The target is a ribosome-associated protein of the HPF/RaiA family, from Betaproteobacteria. Its site spans two helices and their neighboring loops, and the binder is a helical miniprotein of 63 residues.

Target sequence: MQVQINTDHHLQGSEAREQWASGVVDDAMSHFADNVTRVEVHLSDENAGKGGAAVLRCKMEARVNGRPPVAVTNDAPSLDAAVNGAVHKLVRATEHALGRADKHAHEGRQLPVGDTTDDDFVPSSAPF

Starting binder: SEEEKRRYFEELLRLAERGDERAAREAYREYQKYMADATDEDYALAYRALMVLRRKRRERAAQ

This is the structural model for those sequences.
């Protein structure tokens, strides 16, 4: 699995920051390595030239074998928060793209309702 | 202070080297509140800590 970091010209990037971001993504996405070949990360300063609080944007795109790419975006006031928030979204979206395989997604909903009421308000006319 | 931030990184690395993943991740979360002022050296240390934790996690899963 390859991770590529692209930093917008307006954002001060560095080798250390790029290595860190790559490590965060690689760690979080590691269990998808059989199905994800590449993750591209784009970092930008969306508030450059506008004044006000910093808005850093982290866009990530994962290339998933046999499926369309998965893409997410996260904005935050710091690089650390922008990257970490985006990677959490990417993990969830990749799970959705791959783990919607049919077997266990239904089981999770079947145990419904974590607060489970017995059934009193469940539509009992439905078989399900 | 910069000295306190560096000590947090050193502790993070020490916990990671020891394999105490829960303590290391908790220390990392405490450090995140200082990341707005982080230098390139701080990011390099954070990267090294992440790599140590990843290696130990994979070693444990392979057992």
């Amino acid at each position: 699995m390859q991770v590529q970091i692209n930093t917008d010209h307006h954002l001060q990037g560095s080798e250390a920051r790029e290595q860190w971001a790559s490590g965060v993504v690689d760690d979080a996405m590691s269990h998808f390595a059989d199905n994800v070949t590449r993750v591209e990360v784009h970092l930008s300063d969306e508030n450059a030239g506008k004044g006000g609080a910093a808005v850093l944007r982290c866009k990530m795109e994962a290339r998933v074998n046999g499926r369309p790419p998965v893409a997410v975006t996260n904005d935050a006031p710091s690089l650390d928060a922008a990257v970490n928030g985006a990677v959490h979204k990417l993990v969830r979206a990749t799970e959705h793209a791959l783990g919607r395989a049919d077997k266990h997604a239904h089981e999770g909903r079947q145990l419904p309702v974590g607060d489970t009421t017995d059934d009193d308000f469940v539509p009992s006319s439905a078989p399900f | 202070s910069e000295e306190e931030k560096r000590r947090y990184f050193e502790e993070l690395l020490r916990l990671a080297e020891r394999g105490d993943e829960r303590a290391a991740r908790e220390a990392y979360r405490e450090y995140q509140k200082y990341m707005a002022d982080a230098t390139d050296e701080d990011y390099a240390l954070a990267y090294r800590a992440l790599m140590v934790l990843r290696r130990k996690r994979r070693e444990r899963a392979a057992q």

At the outset, the binder's third helix lies along the target's stretch from S14 to D27, while its second reaches the target's D27 and D80. All structures and shifts in binding here are computed, and none has been checked by measurement.

The first mutant is R25M/A46G. Binder R25 forms a salt bridge with target D27, and binder A46 grazes target W20. Is it an improvement on the starting design?

Prediction: No, a step backward. The mutant has no reliable placement on the target. Methionine gives up the charge pairing and glycine tends to loosen helices, so either could be responsible.

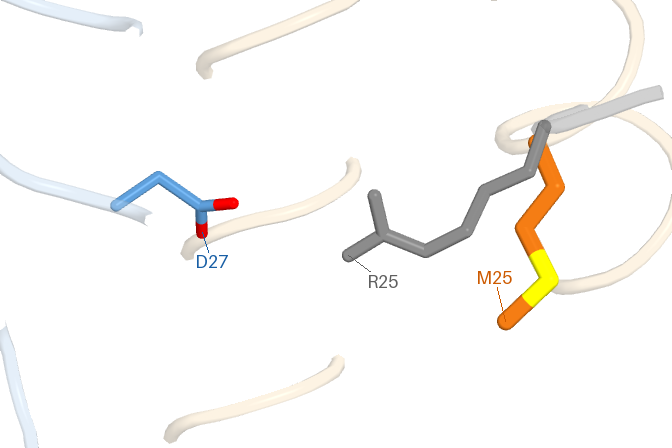
R25M overlaid on the earlier pose near target D27, with the old side chain gray, the new one orange and target residues blue. These views use one predicted model apiece and draw its polar contacts as dashes; the text goes by what most predictions agree on, which may be fewer bonds.

Binder Y43 rests against target R17, W20 and L79, and binder A44 brushes target A16. How does Y43F/A44V change binding?

Prediction: It erodes binding. No dependable pose emerges. The ring survives, so the missing hydroxyl or the bulkier, less helix-friendly valine may be the cost.

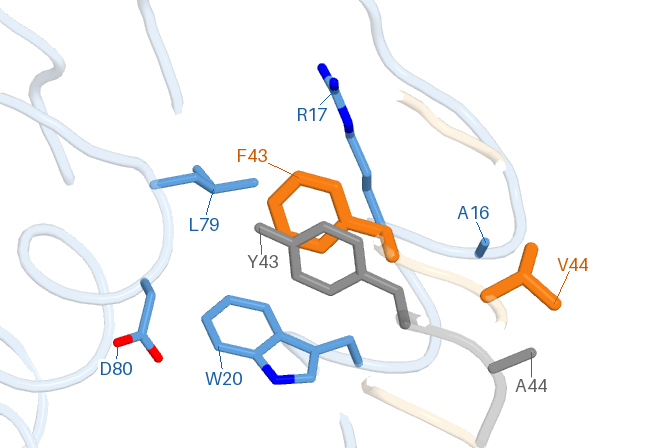
Y43F/A44V with target A16, R17, W20, L79 and D80.

Y43E/Y47S replaces that same tyrosine along with binder Y47, which lies against target Q19 and W20. Does it gain or lose affinity?

Prediction: It loses affinity. Its position on the target becomes uncertain. Smaller polar side chains probably cannot cover the tryptophan as the aromatic rings do.

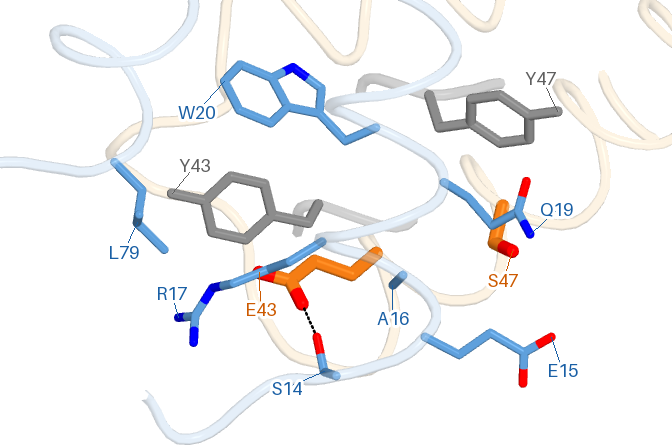
Y43E/Y47S with target residues including R17, Q19, W20 and L79.

Binder Q32 hydrogen-bonds to target D80, and binder L50 sits against target V24. Does Q32Y/L50Y affect binding?

Prediction: It seems to, and binding weakens. The model cannot settle on a pose, perhaps because tyrosine is too bulky at one or both positions.

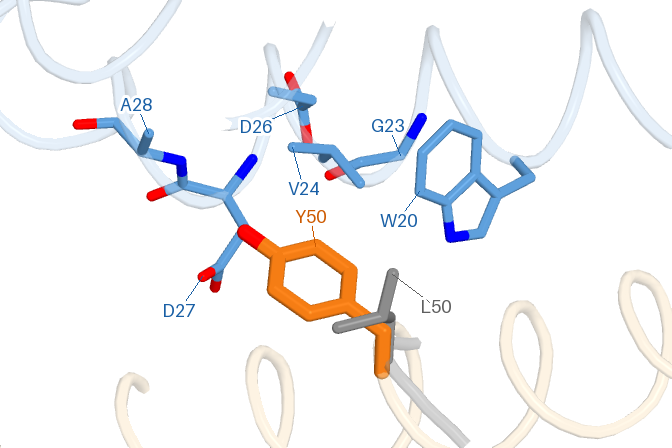
L50Y overlaid on the earlier pose near target G23, V24 and D27.

R18E/Q32M changes binder R18, which has no lasting target contact, and again replaces the glutamine bonded to target D80. Does it beat the starting design?

Prediction: Yes, an improvement, and it becomes the running best. The pose shifts, M32 nestles against target W20 and D80, and binder L50 gains target G23. A flexible nonpolar chain may suit the tryptophan's surroundings, though R18E could also contribute.

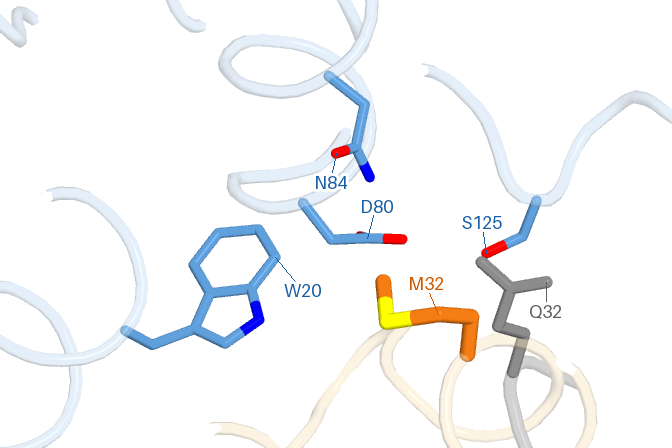
Q32M near target W20, D80 and N84, with the old binder overlaid on the new pose.

Binder L50 now lies across target G23, V24 and D27, while binder E21 makes no regular contact. What does E21Q/L50V do to binding?

Prediction: It erodes binding sharply. No convincing pose remains. Glycine leaves a low spot on the target helix, which valine may be too short to fill.

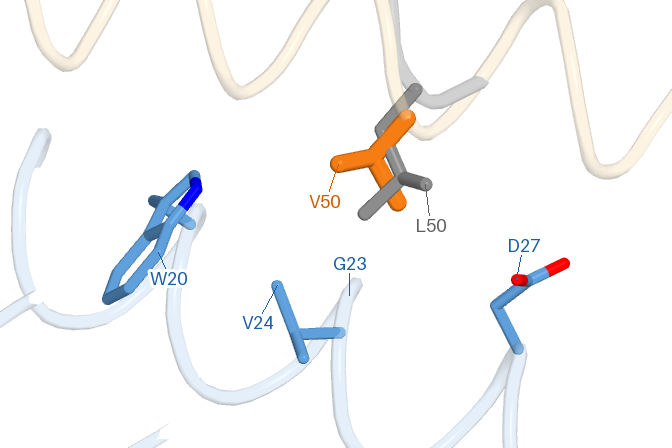
L50V with target W20, G23, V24 and D27.

T39Q/L50D changes the same leucine plus binder T39, a loop residue that skims target R17. Does affinity rise or fall?

Prediction: It falls steeply. The binder cannot be placed with confidence. Aspartate would bring a negative charge onto a nonpolar patch beside target D27, a likely mismatch.

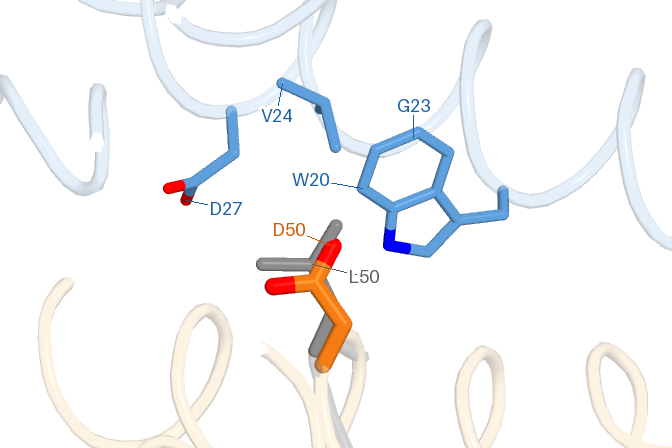
L50D overlaid on the earlier pose near target G23, V24 and D27.

Binder D40 hydrogen-bonds to target S14 and pairs with the charge of target R17. Does D40A/L50F, which also swaps the leucine over target V24, affect binding?

Prediction: It seems to, with binding much weaker. The pose is unresolved. Alanine can make neither polar link, and phenylalanine may crowd the leucine's spot.

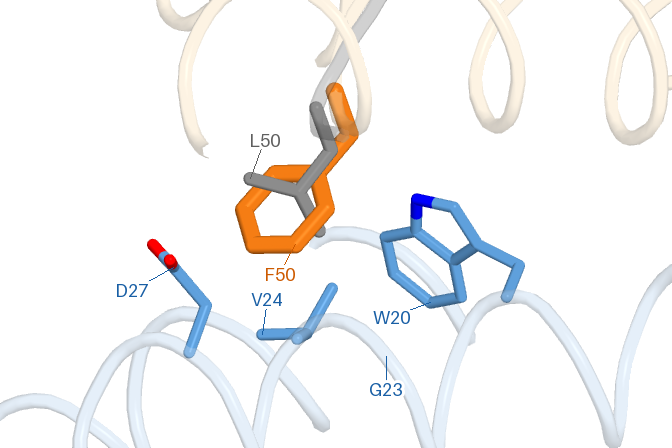
L50F with target W20, G23, V24 and D27.

Neither binder R22 nor binder D42 holds a steady contact with the target. Is R22L/D42E an improvement on the running best?

Prediction: Yes, and both changes carry forward. The new residues also stay off the target, but binder R54 now leans on target D27 and forms a salt bridge with it. The effect looks indirect, possibly helped by glutamate favoring helices more than aspartate does.

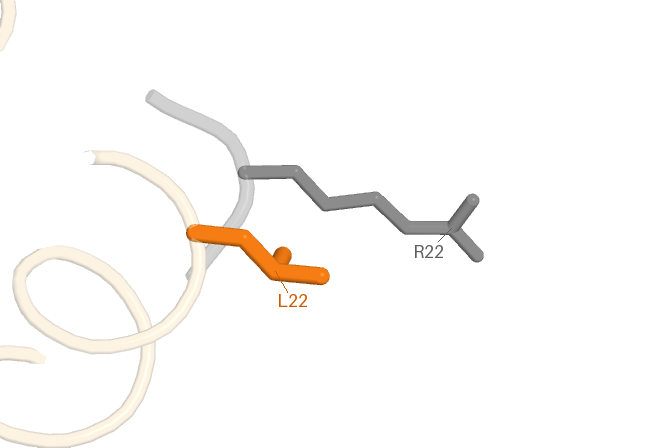
R22L, with no target residue close enough to draw.

Binder R54 lies against target D26 and D27 and forms salt bridges with both, while binder A61 is clear of the interface. How does R54W/A61L change binding?

Prediction: It erodes binding badly. W54 touches only target D26, and L61 finds no partner. Losing a positive charge at this acidic patch is the likely cause.

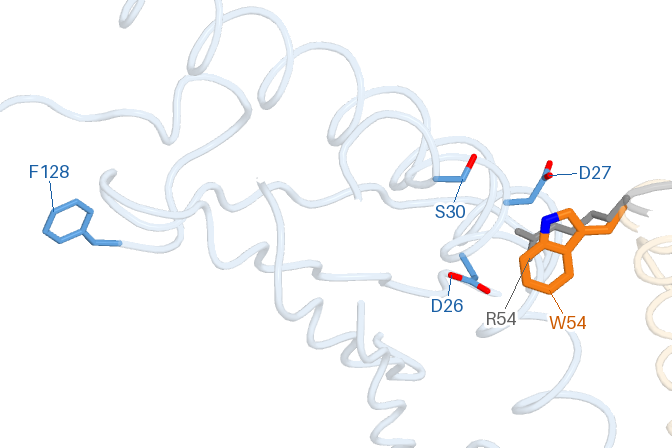
R54W with target D26, D27 and S30.

A46V/A61M enlarges two binder alanines, the first just reaching target W20 and the second without a contact. Does it gain or lose affinity?

Prediction: It loses a great deal. V46 presses on target W20, M61 stays free, and binder R25 regains its bridge to target D27. But binder M32 loses target W20, Y43 loses a hydrogen bond to the target's D80 backbone, and R54 loses its bridge to target D27. The extra bulk may nudge the helix out of place.

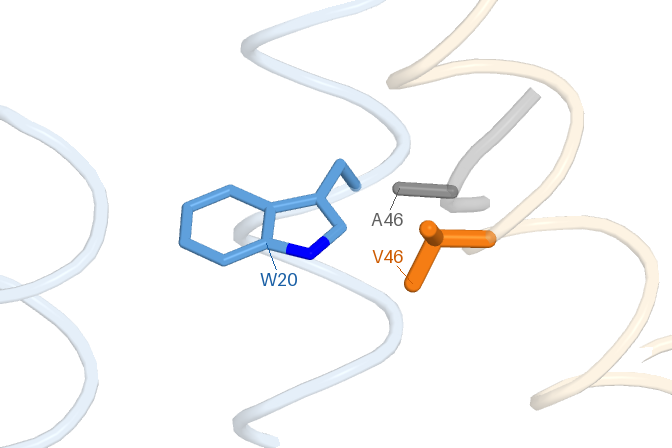
A46V beside target W20.

Binder E4 and Y31, on the first and second helices, have no persistent target contacts. Does E4A/Y31M affect binding?

Prediction: It seems to, and binding improves greatly, making this the running best. Neither new residue engages the target, and binder M32 eases away from target W20. The contacts do not explain the gain.

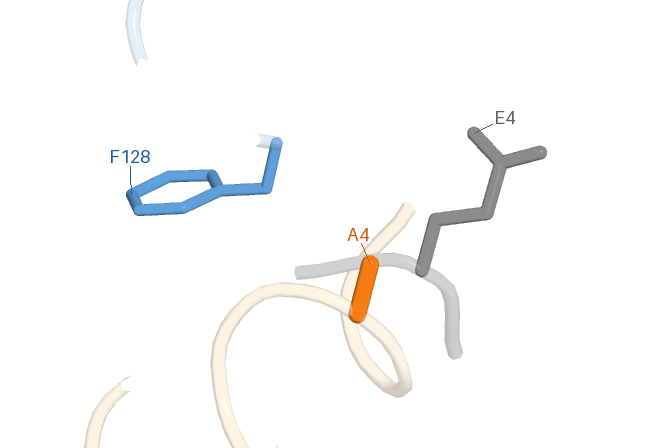
E4A with target F128.

Binder M32 now only brushes target W20, D80 and N84, while binder L50 still covers target G23, V24 and D27. Does M32F/L50N improve on the running best?

Prediction: No, a large step backward. The pose shifts, with F32 against target W20 and N50 just grazing target G23 and D27. Polar asparagine probably gives up more nonpolar contact than the new ring supplies.

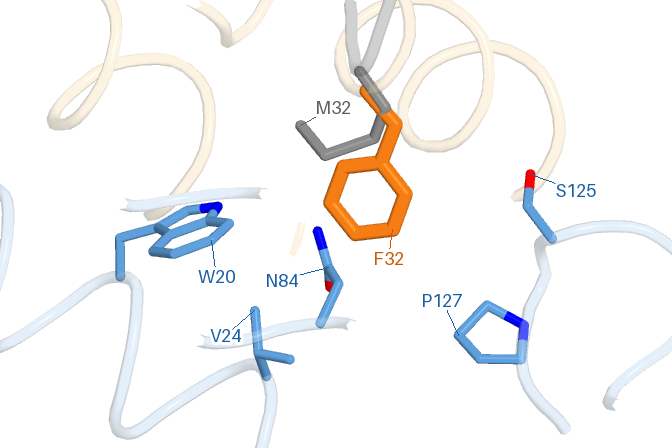
M32F with target residues including W20, V24 and N84.

L22R/M51R restores the binder's original arginine at a position away from the target and replaces binder M51, which lightly touches target G23. What happens to binding?

Prediction: It stays about as is, and the running best stands. Neither arginine holds a target contact, and binder L50 slips off target D27. Both positions appear tolerant, unless the changes offset each other.

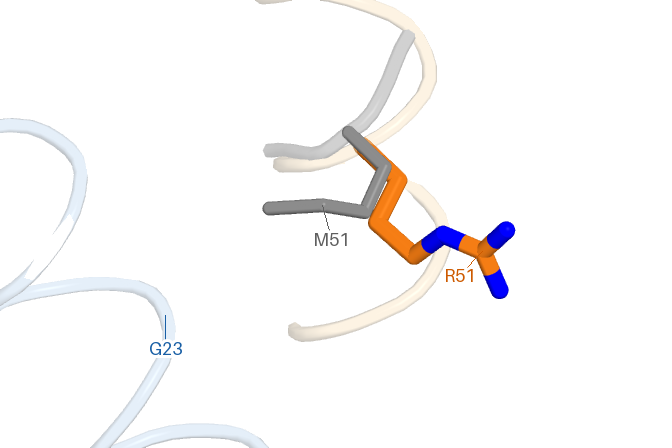
M51R beside target G23.

Binder A38, in a loop, makes a backbone hydrogen bond to target R17, and binder Y34 has no stable contact. Does Y34F/A38L gain or lose affinity?

Prediction: It loses affinity heavily. L38 only skims target R17, without the hydrogen bond, and F34 stays off the target, although binder M32 returns to target W20. A larger side chain may keep the loop from approaching closely.

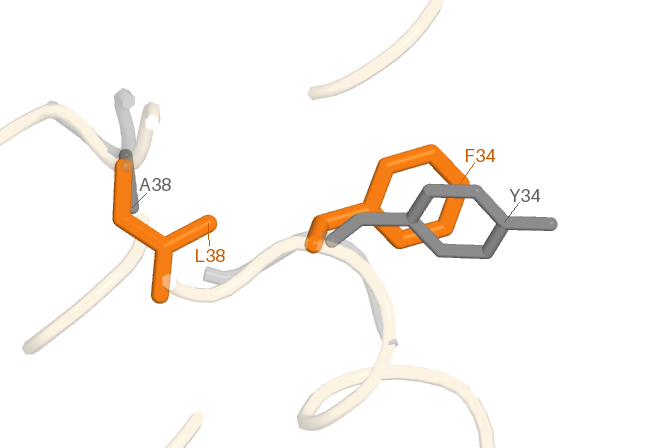
Y34F/A38L, with the old binder overlaid on the new pose and no target residue close enough to draw.

T39Y/L50H puts rings in place of the binder threonine skimming target R17 and the binder leucine over target G23, V24 and D27. Does it affect binding?

Prediction: It seems to, and binding weakens severely. No trustworthy pose is found. Flat, polar histidine probably fits the leucine's spot poorly, though the loop change may share the blame.

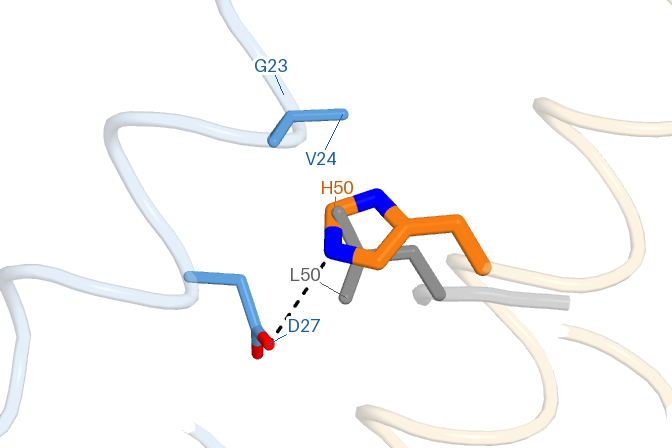
L50H with target G23, V24 and D27.

The best design overall carries E4A/R18E/R22L/Y31M/Q32M/D42E. It is predicted to bind far better than the start, with a confidently modelled interface.

Final binder: SEEAKRRYFEELLRLAEEGDELAAREAYREMMKYMADATDEEYALAYRALMVLRRKRRERAAQ

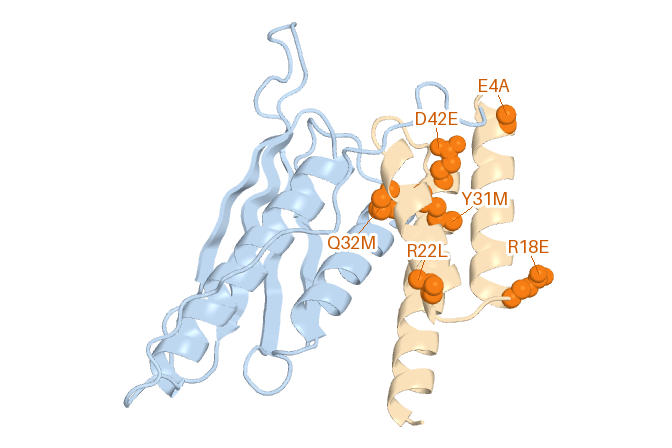
The final complex, with the target pale blue, the binder pale orange and side chains that differ from the start as orange spheres.

So what does this target want? The predictions favor a binder helix with a nonpolar middle and charged ends. Binder Y43 and Y47 cover target W20 and its neighbors, with Y43 also hydrogen-bonding to the target's D80 backbone. Binder L50 fills the patch at target G23 and V24. At one end, binder D40 meets target S14 and R17. At the other, binder R54 pairs with target D26 and D27, and R57 with D27. Outside that helix, binder Y28 hydrogen-bonds to target W20, M35 rests on target D80, and the A38 backbone holds target R17.

The predictions argue against removing those tyrosines or charges, enlarging A38, replacing A46 with glycine or valine, or trading L50 for something shorter, polar or aromatic. Changes always come in pairs here, so individual blame is an inference. The favored changes mostly lie outside the direct contacts and leave these anchoring residues intact.